Side-chain swaps in a nanobody against a STAS-like domain-containing protein

The target was a STAS-like domain-containing protein from Xanthomonadaceae.

Target sequence: MNDQVAEADMPREFVYSVAKSYTRFPGGRRRKHGEHSGEEFRESVVLPLLAQYDLITFDLTGSAGYSSGFLDEAFGELGSILGFKEARRRIKIVADDDPDAVETAWQRIRDAASEKRGH

Starting nanobody, numbered sequentially along the chain: QVQLQESGGGLVQAGGSLRLSCAASRSIFGNYVMNWYRQPPGMQRELVATILTIGNTIYADSVKGRFTISRDRARNTVYLQMNSLKPEDTGVYYCNAVLVRARRIRGEEYWGQGTQVTVSS

Predicted structure:
Amino acid sequence: MNDQVAEADMPREFVYSVAKSYTRFPGGRRRKHGEHSGEEFRESVVLPLLAQYDLITFDLTGSAGYSSGFLDEAFGELGSILGFKEARRRIKIVADDDPDAVETAWQRIRDAASEKRGH
Amino acid sequence: QVQLQESGGGLVQAGGSLRLSCAASRSIFGNYVMNWYRQPPGMQRELVATILTIGNTIYADSVKGRFTISRDRARNTVYLQMNSLKPEDTGVYYCNAVLVRARRIRGEEYWGQGTQVTVSS
Repeated sequence: MNDQVAEADMPREFVYSVAKSYTRFPGGRRRKHGEHSGEEFRESVVLPLLAQYDLITFDLTGSAGYSSGFLDEAFGELGSILGFKEARRRIKIVADDDPDAVETAWQRIRDAASEKRGH
Repeated sequence: QVQLQESGGGLVQAGGSLRLSCAASRSIFGNYVMNWYRQPPGMQRELVATILTIGNTIYADSVKGRFTISRDRARNTVYLQMNSLKPEDTGVYYCNAVLVRARRIRGEEYWGQGTQVTVSS
């Protein structure tokens, strides 16, 4: 009994490369705007990975660029779902070649979390 | 509650192929991430392959190009096709399912009992 509980407590971490595993060419905000939208990414990648891992690092390095709509839809909604503190605990976002994308994603998460808490 | 049963393991010579099957007791499409893990002798269990809820796949670097994860809706079954097997692929292979729910932090997780794969030189 105790041995099974101890093994189940090991944190699981994963690093997901958007450029290598999803696309080098992220699209717009929603599926209706085209392929590889932020909505598609959240529903098909982000949420399934959060169901499986305790910490996910999303590596944004190597893509052609990210629109604010993509980042808001892909990551910002997590502020509403998790709240800011839990999002900070569950997610890292890195982009060696695009630090502005990282900042944008976290600002959208913070804004969405503030709307959840303020209401 | 999903019950998972692996089959298809066995003894095979290096360079050979095996196909593992993971039969699920209920539908696993749409809401489950399906994984294959393996535990080499004396080592910790490691992820081999993942198929996400709508079909995107992820592979460990050590198996890319040799292993393919797939699924069959009609049979509620996930497969691992293992080609060009090497002695280091030896281990117990486990099927794993994670239920994805829209507003949950972590999904419920289910494991099979495992199937032994032994690759001889």

All structures and outcomes described here were computed, and none was measured in an experiment.

1. I54T+I105G was predicted to lower affinity sharply. In the starting binder, Ile54 of CDR2 rested against target Ser44, and Ile105 of CDR3 lay against target Leu82, Glu86 and Arg90. The variant could not be placed reliably on the target. Both swaps removed hydrophobic surface, and glycine may also have loosened the loop. The starting design remained the parent sequence, the one on which the next swaps were made.

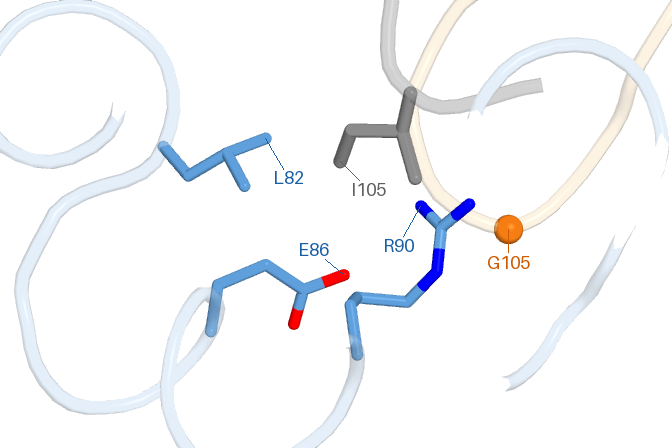
I105G laid onto the earlier pose near target Leu82, Glu86 and Arg90, with the old side chain in gray, the new residue in orange and target residues in blue. These views use one predicted model apiece and draw its polar contacts as dashes; some don't hold up in repeat predictions, and the text doesn't count them.

2. With L52Q+R103K in place, the binder fell far below the parent sequence in predicted affinity. Binder Leu52 had leaned on target Val45, while binder Arg103 only grazed target Ile81. No dependable binding arrangement emerged for the variant. A polar amide is plausibly a poor partner for valine, although its effect could not be separated from that of the lysine.

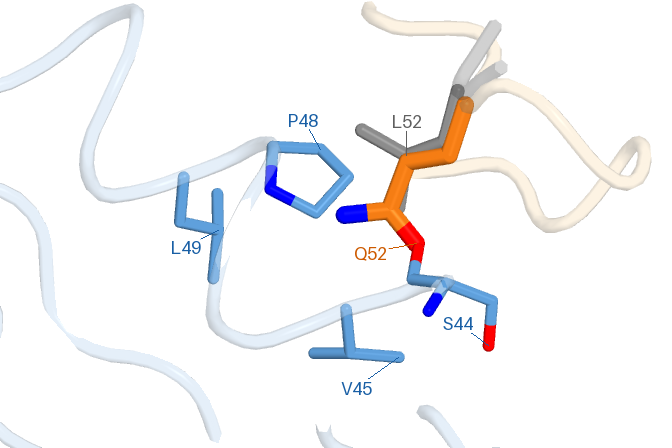
L52Q beside target Ser44, Val45, Pro48 and Leu49.

3. Variant N35S+T53M+V100I+R106F was modelled as strongly affinity-lowering. Binder Asn35 had hydrogen-bonded to target Gln52, and binder Thr53 and Val100 had both met target Pro48. Binder Arg106 had formed a salt bridge with target Asp54 and hydrogen bonds to the target backbone at Ala51 and Gln52. The new contacts were uncertain, but a phenyl ring can supply none of arginine's polar interactions, which may explain part of the loss.

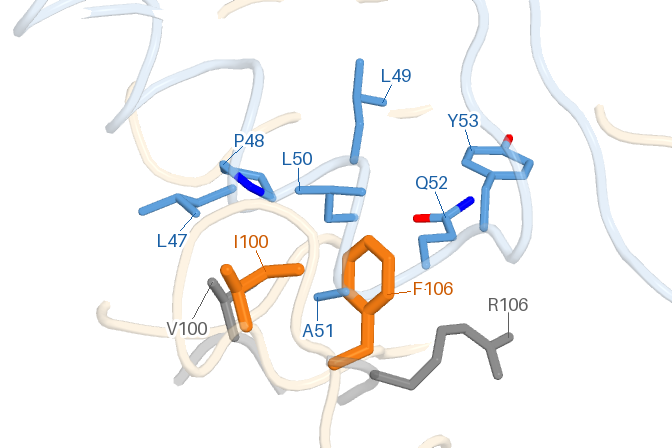
R106F and V100I laid onto the earlier pose, along target residues Leu47 to Tyr53.

4. For N56H+I58P+I105V+G107A, computed affinity went steeply down. Binder Ile58 had contacted target Phe14 and Tyr16, and binder Gly107 had shared a backbone hydrogen bond with target Ala51. The variant had no trustworthy placement, so the cause was unclear. Proline and alanine both restrict the backbone more than the residues they replaced, and may have disturbed these contacts.

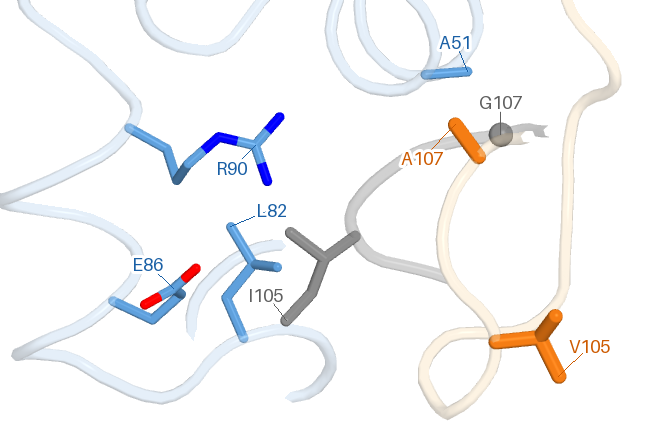
I105V and G107A overlaid on the earlier pose, with target Ala51, Leu82, Glu86 and Arg90.

5. Y32F+V98L+R104S+E109T was expected to increase affinity. Binder Leu98 kept valine's contacts with target Ala51 and Gln52, while binder Thr109 gave up a salt bridge to target Arg12. Binder Ser104 brushed the target, and position 32 still made no steady contact. The pose shifted: binder Ile54 gained target Tyr22 and Glu40, and binder Arg106 left the like-charged target Arg12. Binder Arg103 now formed a salt bridge with target Glu77 and a hydrogen bond with target Ser80. This resettling may have outweighed the lost contacts. The variant became the parent sequence.

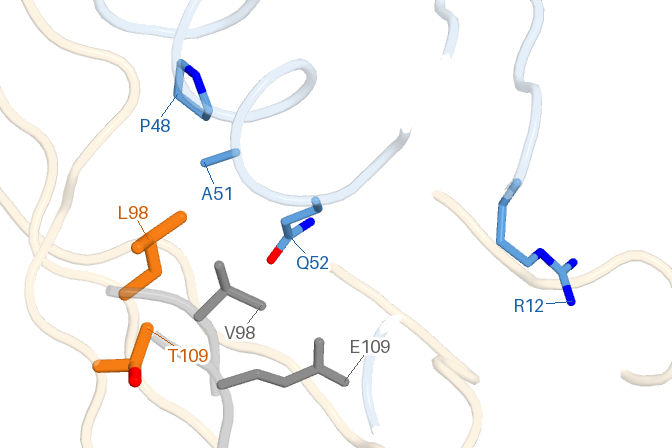
V98L and E109T with target Arg12, Pro48, Ala51 and Gln52.

6. Carrying V33L+I54K+A102R+R103K, the binder was predicted to underperform the parent sequence by a wide margin. New salt bridges joined binder Lys54 to target Glu40 and binder Arg102 to target Glu43. However, binder position 54 lost target Tyr22, and binder Lys103 lost arginine's bonds to target Glu77 and Ser80. Lysine keeps the charge but lacks arginine's broad hydrogen-bonding group, and the added charge pairs apparently did not compensate.

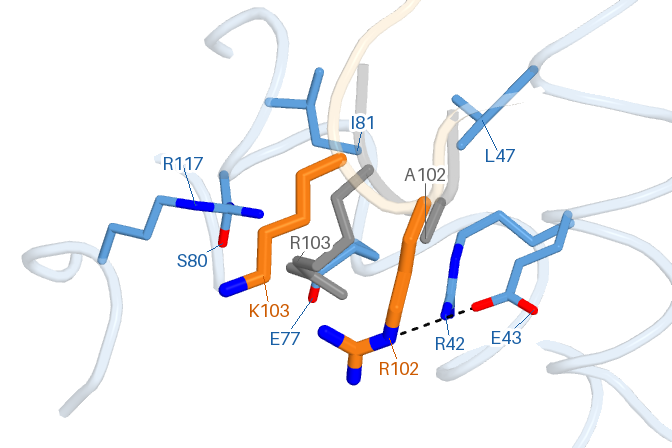
R103K and A102R near target Arg42, Glu43, Glu77, Ser80 and Ile81.

7. The prediction classed L52S+L98R+V100L+R103K as severely affinity-lowering. Binder Leu52, Leu98 and Val100 had lain along the target helix from Val45 to Gln52, and the variant found no convincing fit. Shrinking one leucine to serine and turning the other into a charged residue probably suited this largely nonpolar stretch poorly. Replacing binder Arg103 may have added to the cost.

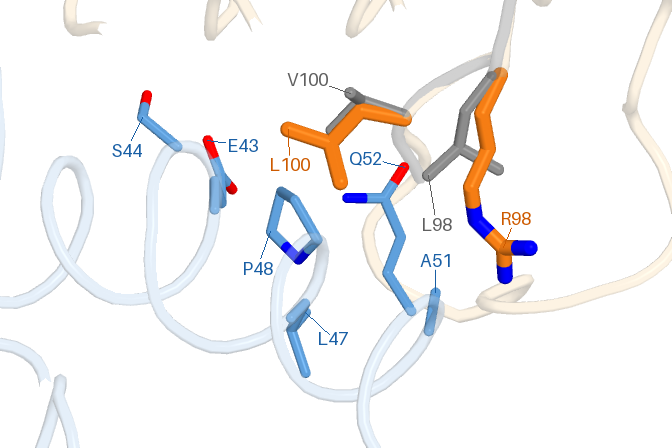
L98R and V100L laid onto the earlier pose, with target Leu47, Pro48, Ala51 and Gln52.

8. V100A+R103K+S104N+I105F sent predicted affinity far down. Binder Ala100 still reached target Pro48, but binder Phe105 sat against target Leu47, whereas isoleucine had met target Leu50 and Leu82. Binder Lys103 again failed to reproduce the bonds to target Glu77 and Ser80. Either CDR3 change could have mattered, a reminder that swaps within a chemical class need not preserve contacts.

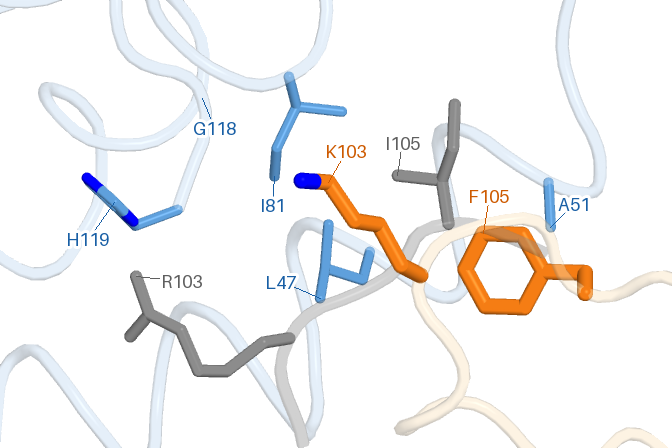
I105F and R103K, with the old binder laid onto the new pose, near target Leu47, Ala51 and Ile81.

9. T53S+V100P was predicted to raise affinity. Binder Ser53 skimmed target Ser44 as threonine had, and binder Pro100 kept the contact with target Pro48. Elsewhere, binder Thr50 gained a hydrogen bond to target Gln52, while some packing was lost, including binder Ile54 against target Glu40. The swapped residues' own contacts did not explain the gain, so the benefit may have been indirect. Both swaps entered the parent sequence.

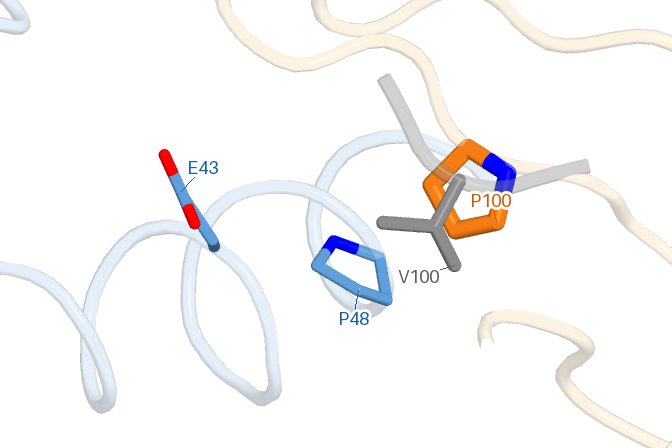
V100P beside target Glu43 and Pro48.

10. With T50D+L52I+S53T+G107A in place, the binder trailed far behind the parent sequence in computed affinity. Binder Asp50 lost threonine's hydrogen bond to target Gln52, and binder Asn35 lost its bond to the same glutamine, although binder Tyr37 gained one. The other swapped residues made faint contact at most. Disruption around target Gln52 was a plausible cause, as was the loss of binder Asn56's hydrogen bond to target Tyr16.

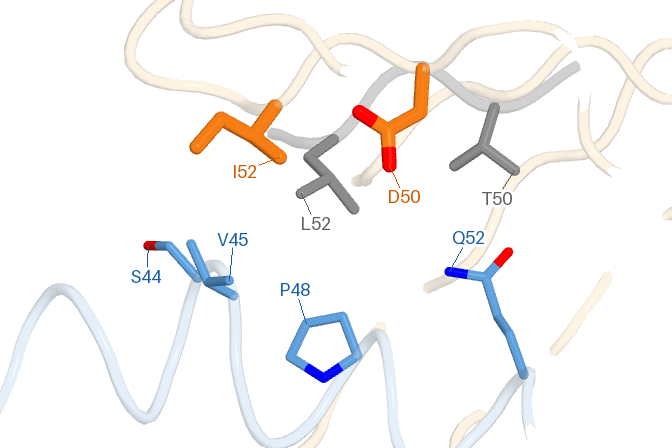
L52I and T50D with target Ser44, Val45, Pro48 and Gln52.

11. Variant N56L+L98I+P100V+T109N was modelled as affinity-lowering. Binder Asn56 had hydrogen-bonded to target Tyr16 and the backbone of target Ser21. Leucine touched both residues, but its side chain could bond to neither. Binder Ile98 and Val100 retained their predecessors' partners, and binder position 109 stayed off the interface, leaving the missing hydrogen bonds as the likeliest explanation.

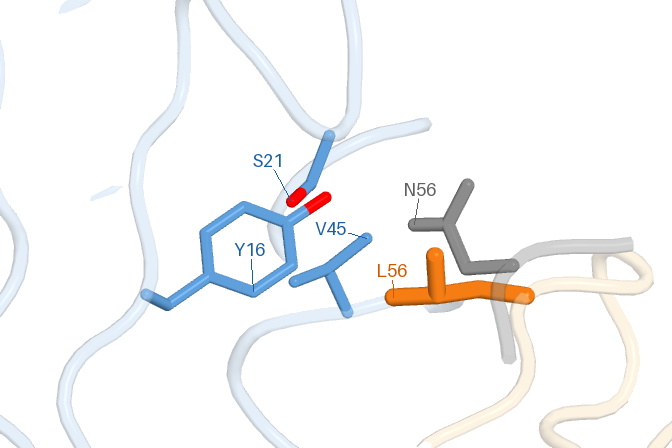
N56L beside target Tyr16, Ser21 and Val45.

12. For L52I+S53W+N56Q+I58V, expected affinity dropped steeply. Binder Leu52 and Ser53 had lightly touched target Ser44, and binder Ile58 had rested on target Phe14. The variant's position on the target was unresolved. Tryptophan may have been too bulky beside the helix, and glutamine's extra methylene may have misplaced the amide that had bonded to target Tyr16 and Ser21.

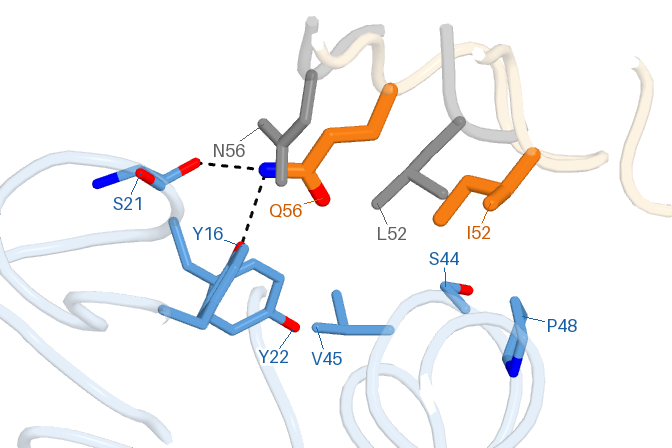
N56Q and L52I near target Tyr16, Ser21, Ser44 and Pro48.

13. S53P+I58F+P100V+I105A was expected to strengthen binding. Binder Pro53 settled against target Pro48, and binder Phe58 reached target Tyr16 as well as Phe14, bringing aromatic rings together. Binder Val100 spanned target Leu47 and Pro48, while binder Ala105 kept target Leu50 but released Leu82. Binder Leu52 also gained target Leu49. Broader nonpolar contact probably helped, though no swap could be credited alone, and P100V had also appeared in the unfavorable trial 11. This variant became the parent sequence.

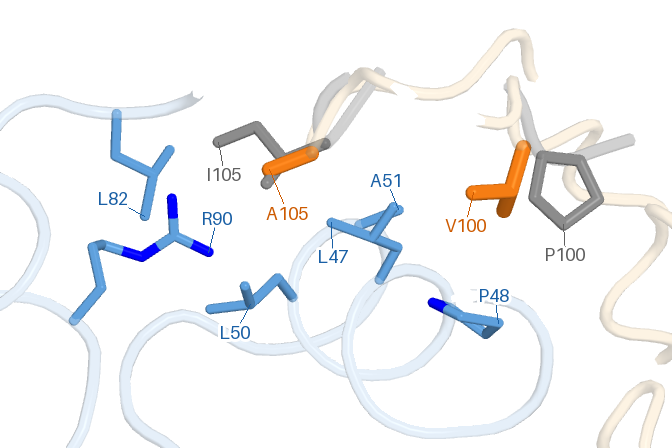
I105A and P100V with target Leu47, Pro48, Leu50 and Leu82.

14. Bearing T50H+P53Q+V100Y+G107W, the binder was predicted to do far worse than the parent sequence. Binder His50 hydrogen-bonded to target Tyr53 instead of Gln52, and binder Gln53 left target Pro48 to bond with target Ser44. Binder Tyr100 and Trp107 both found nonpolar partners, but the pose shifted and binder Arg103 lost its salt bridge to target Glu77. The larger side chains may have made their contacts at the expense of a better overall fit.

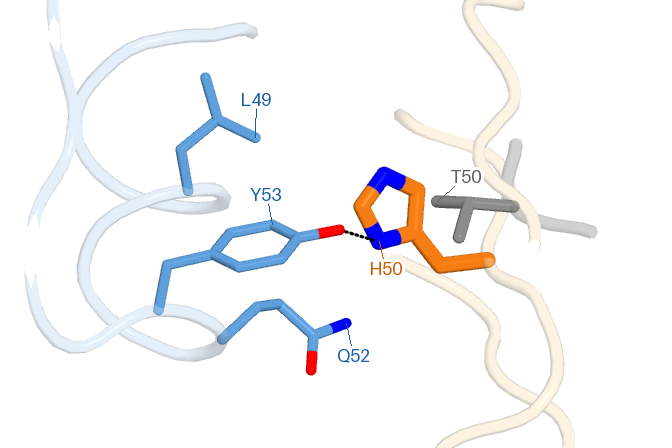
T50H beside target Leu49, Gln52 and Tyr53.

15. The prediction marked V33N+T50D+N56I+A102N as strongly affinity-lowering. Binder Val33 had lain against target Pro48, binder Thr50 had bonded to target Gln52, and binder Asn56 to target Tyr16 and Ser21. No reliable complex was obtained. The swaps put a polar group at a nonpolar contact and a hydrocarbon at a hydrogen-bonding site, and either mismatch could have contributed, as could the new aspartate.

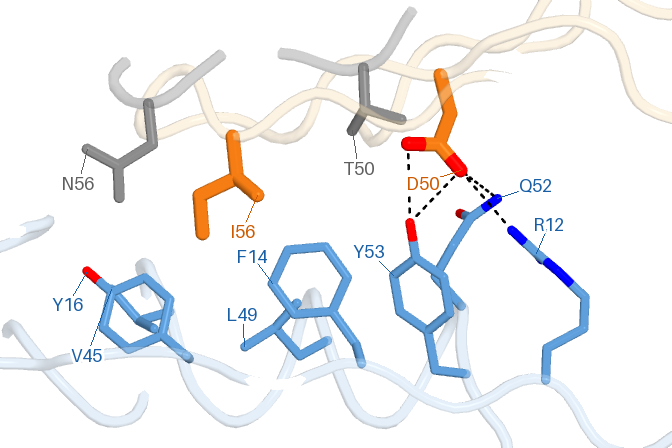
N56I and T50D near target Phe14, Tyr16, Gln52 and Tyr53.

16. A102Y+R103V moved computed affinity down. Binder Tyr102 made fuller contact with target Glu43 and Leu47 than alanine had. Binder Val103, however, had no steady partner, whereas arginine had engaged target Glu77, Ser80 and Ile81. The arginine's interactions seemed to be worth more than the tyrosine's added surface, even with the like-charged target Arg42 nearby.

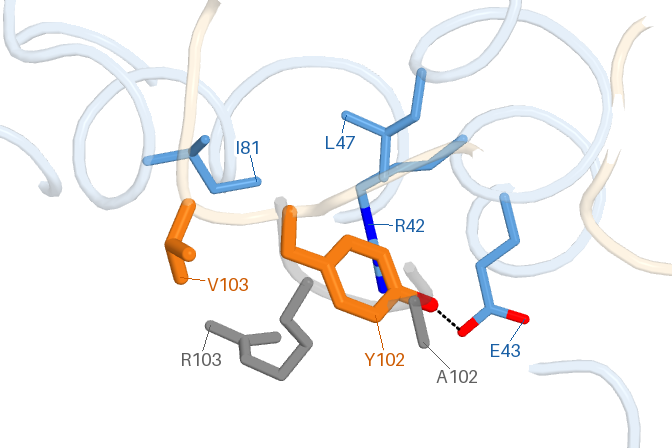
R103V and A102Y, with the old binder laid onto the new pose, near target Arg42, Glu43, Leu47 and Ile81.

17. F58D+A102S was predicted to decrease affinity. Binder Asp58 stayed against target Phe14 but no longer reached target Tyr16, while binder position 102 remained marginal. The loss probably came from putting a small, charged side chain against an aromatic patch, where it covered less surface and would be costly to strip of water.

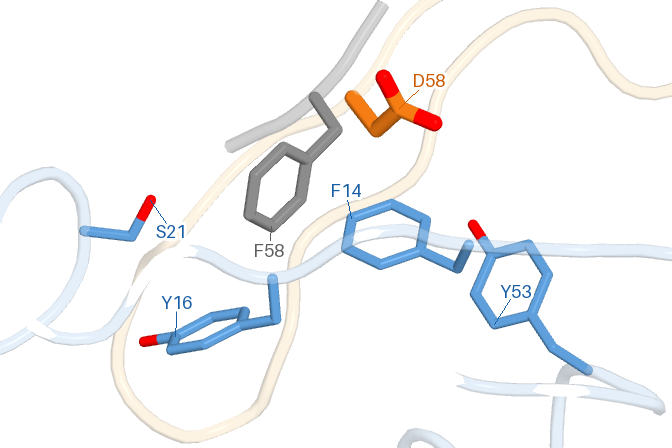
F58D with target Phe14, Tyr16, Ser21 and Tyr53.

18. With I54V+N56S+R103V+R106N in place, the binder fell short of the parent sequence in modelled affinity. Binder Ser56 preserved the hydrogen bonds to target Tyr16 and Ser21, and binder position 106 still only brushed the target. The shorter binder Val54 lost target Glu40, and binder Val103 again gave up the bonds to target Glu77 and Ser80. The two valines were therefore the likelier causes.

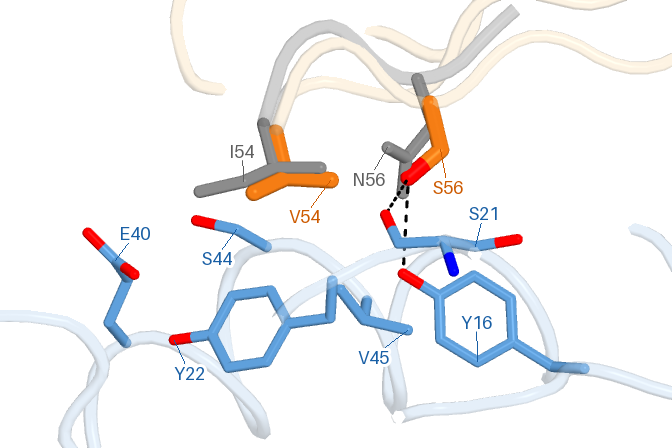
I54V and N56S near target Tyr16, Ser21, Tyr22, Glu40, Ser44 and Val45.

19. For L52A+R103Y+S104Q+A105W, predicted affinity went sharply down. Binder Leu52 had contacted target Leu49, and binder Ala105 target Leu50. The variant could not be positioned with any certainty. Trimming the leucine, removing binder Arg103's charge and fitting tryptophan where alanine had sat could each have done harm. The parent sequence was kept.

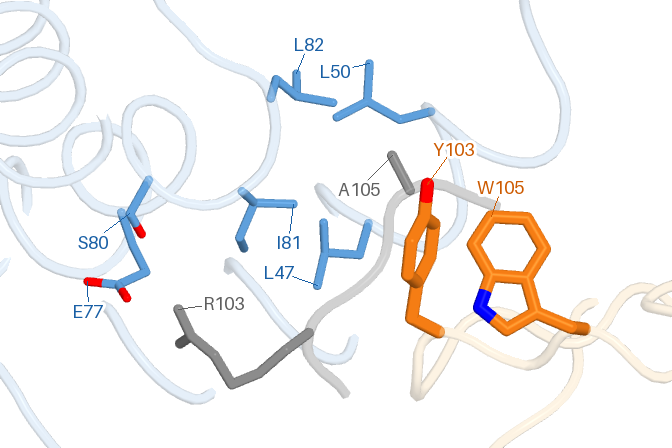
A105W and R103Y laid onto the earlier pose, with target Leu50, Glu77, Ser80, Ile81 and Leu82.

The best design overall came from trial 13 and was predicted to bind far better than the start. It carried Y32F+T53P+I58F+V98L+R104S+I105A+E109T, with position 100 back at its original valine.

Final sequence: QVQLQESGGGLVQAGGSLRLSCAASRSIFGNFVMNWYRQPPGMQRELVATILPIGNTFYADSVKGRFTISRDRARNTVYLQMNSLKPEDTGVYYCNALLVRARSARGETYWGQGTQVTVSS

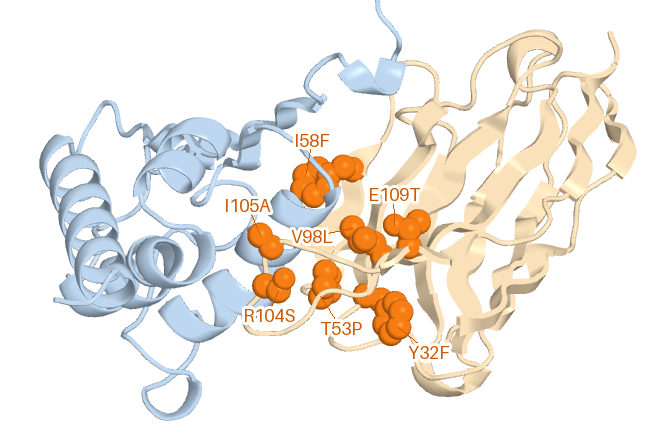
The whole final complex, with the target in pale blue, the binder in pale orange and side chains that differ from the start as orange spheres.

Every trial combined swaps, so the preferences of individual positions are inferences. The predictions favored a nonpolar binder surface along the target helix around Pro48, supplied by binder Val33, Leu52, Pro53, Leu98, Val100 and Ala105. Beside it, they favored an aromatic ring at binder position 58, against target Phe14 and Tyr16, and isoleucine at binder position 54, among target Tyr22, Glu40, Ser44 and Val45.

They also favored specific polar partners: neutral binder Asn35 and Thr50 for target Gln52, a short hydrogen-bonding side chain at binder position 56 for target Tyr16 and Ser21, and binder Arg103 for target Glu77 and Ser80. They went against variants that replaced this arginine, put aspartate at binder position 50 or 58, made binder position 56 hydrophobic or position 52 polar, or brought bulky rings onto the helix. New salt bridges and extra packing did not improve predicted binding when these polar interactions were lost along the way.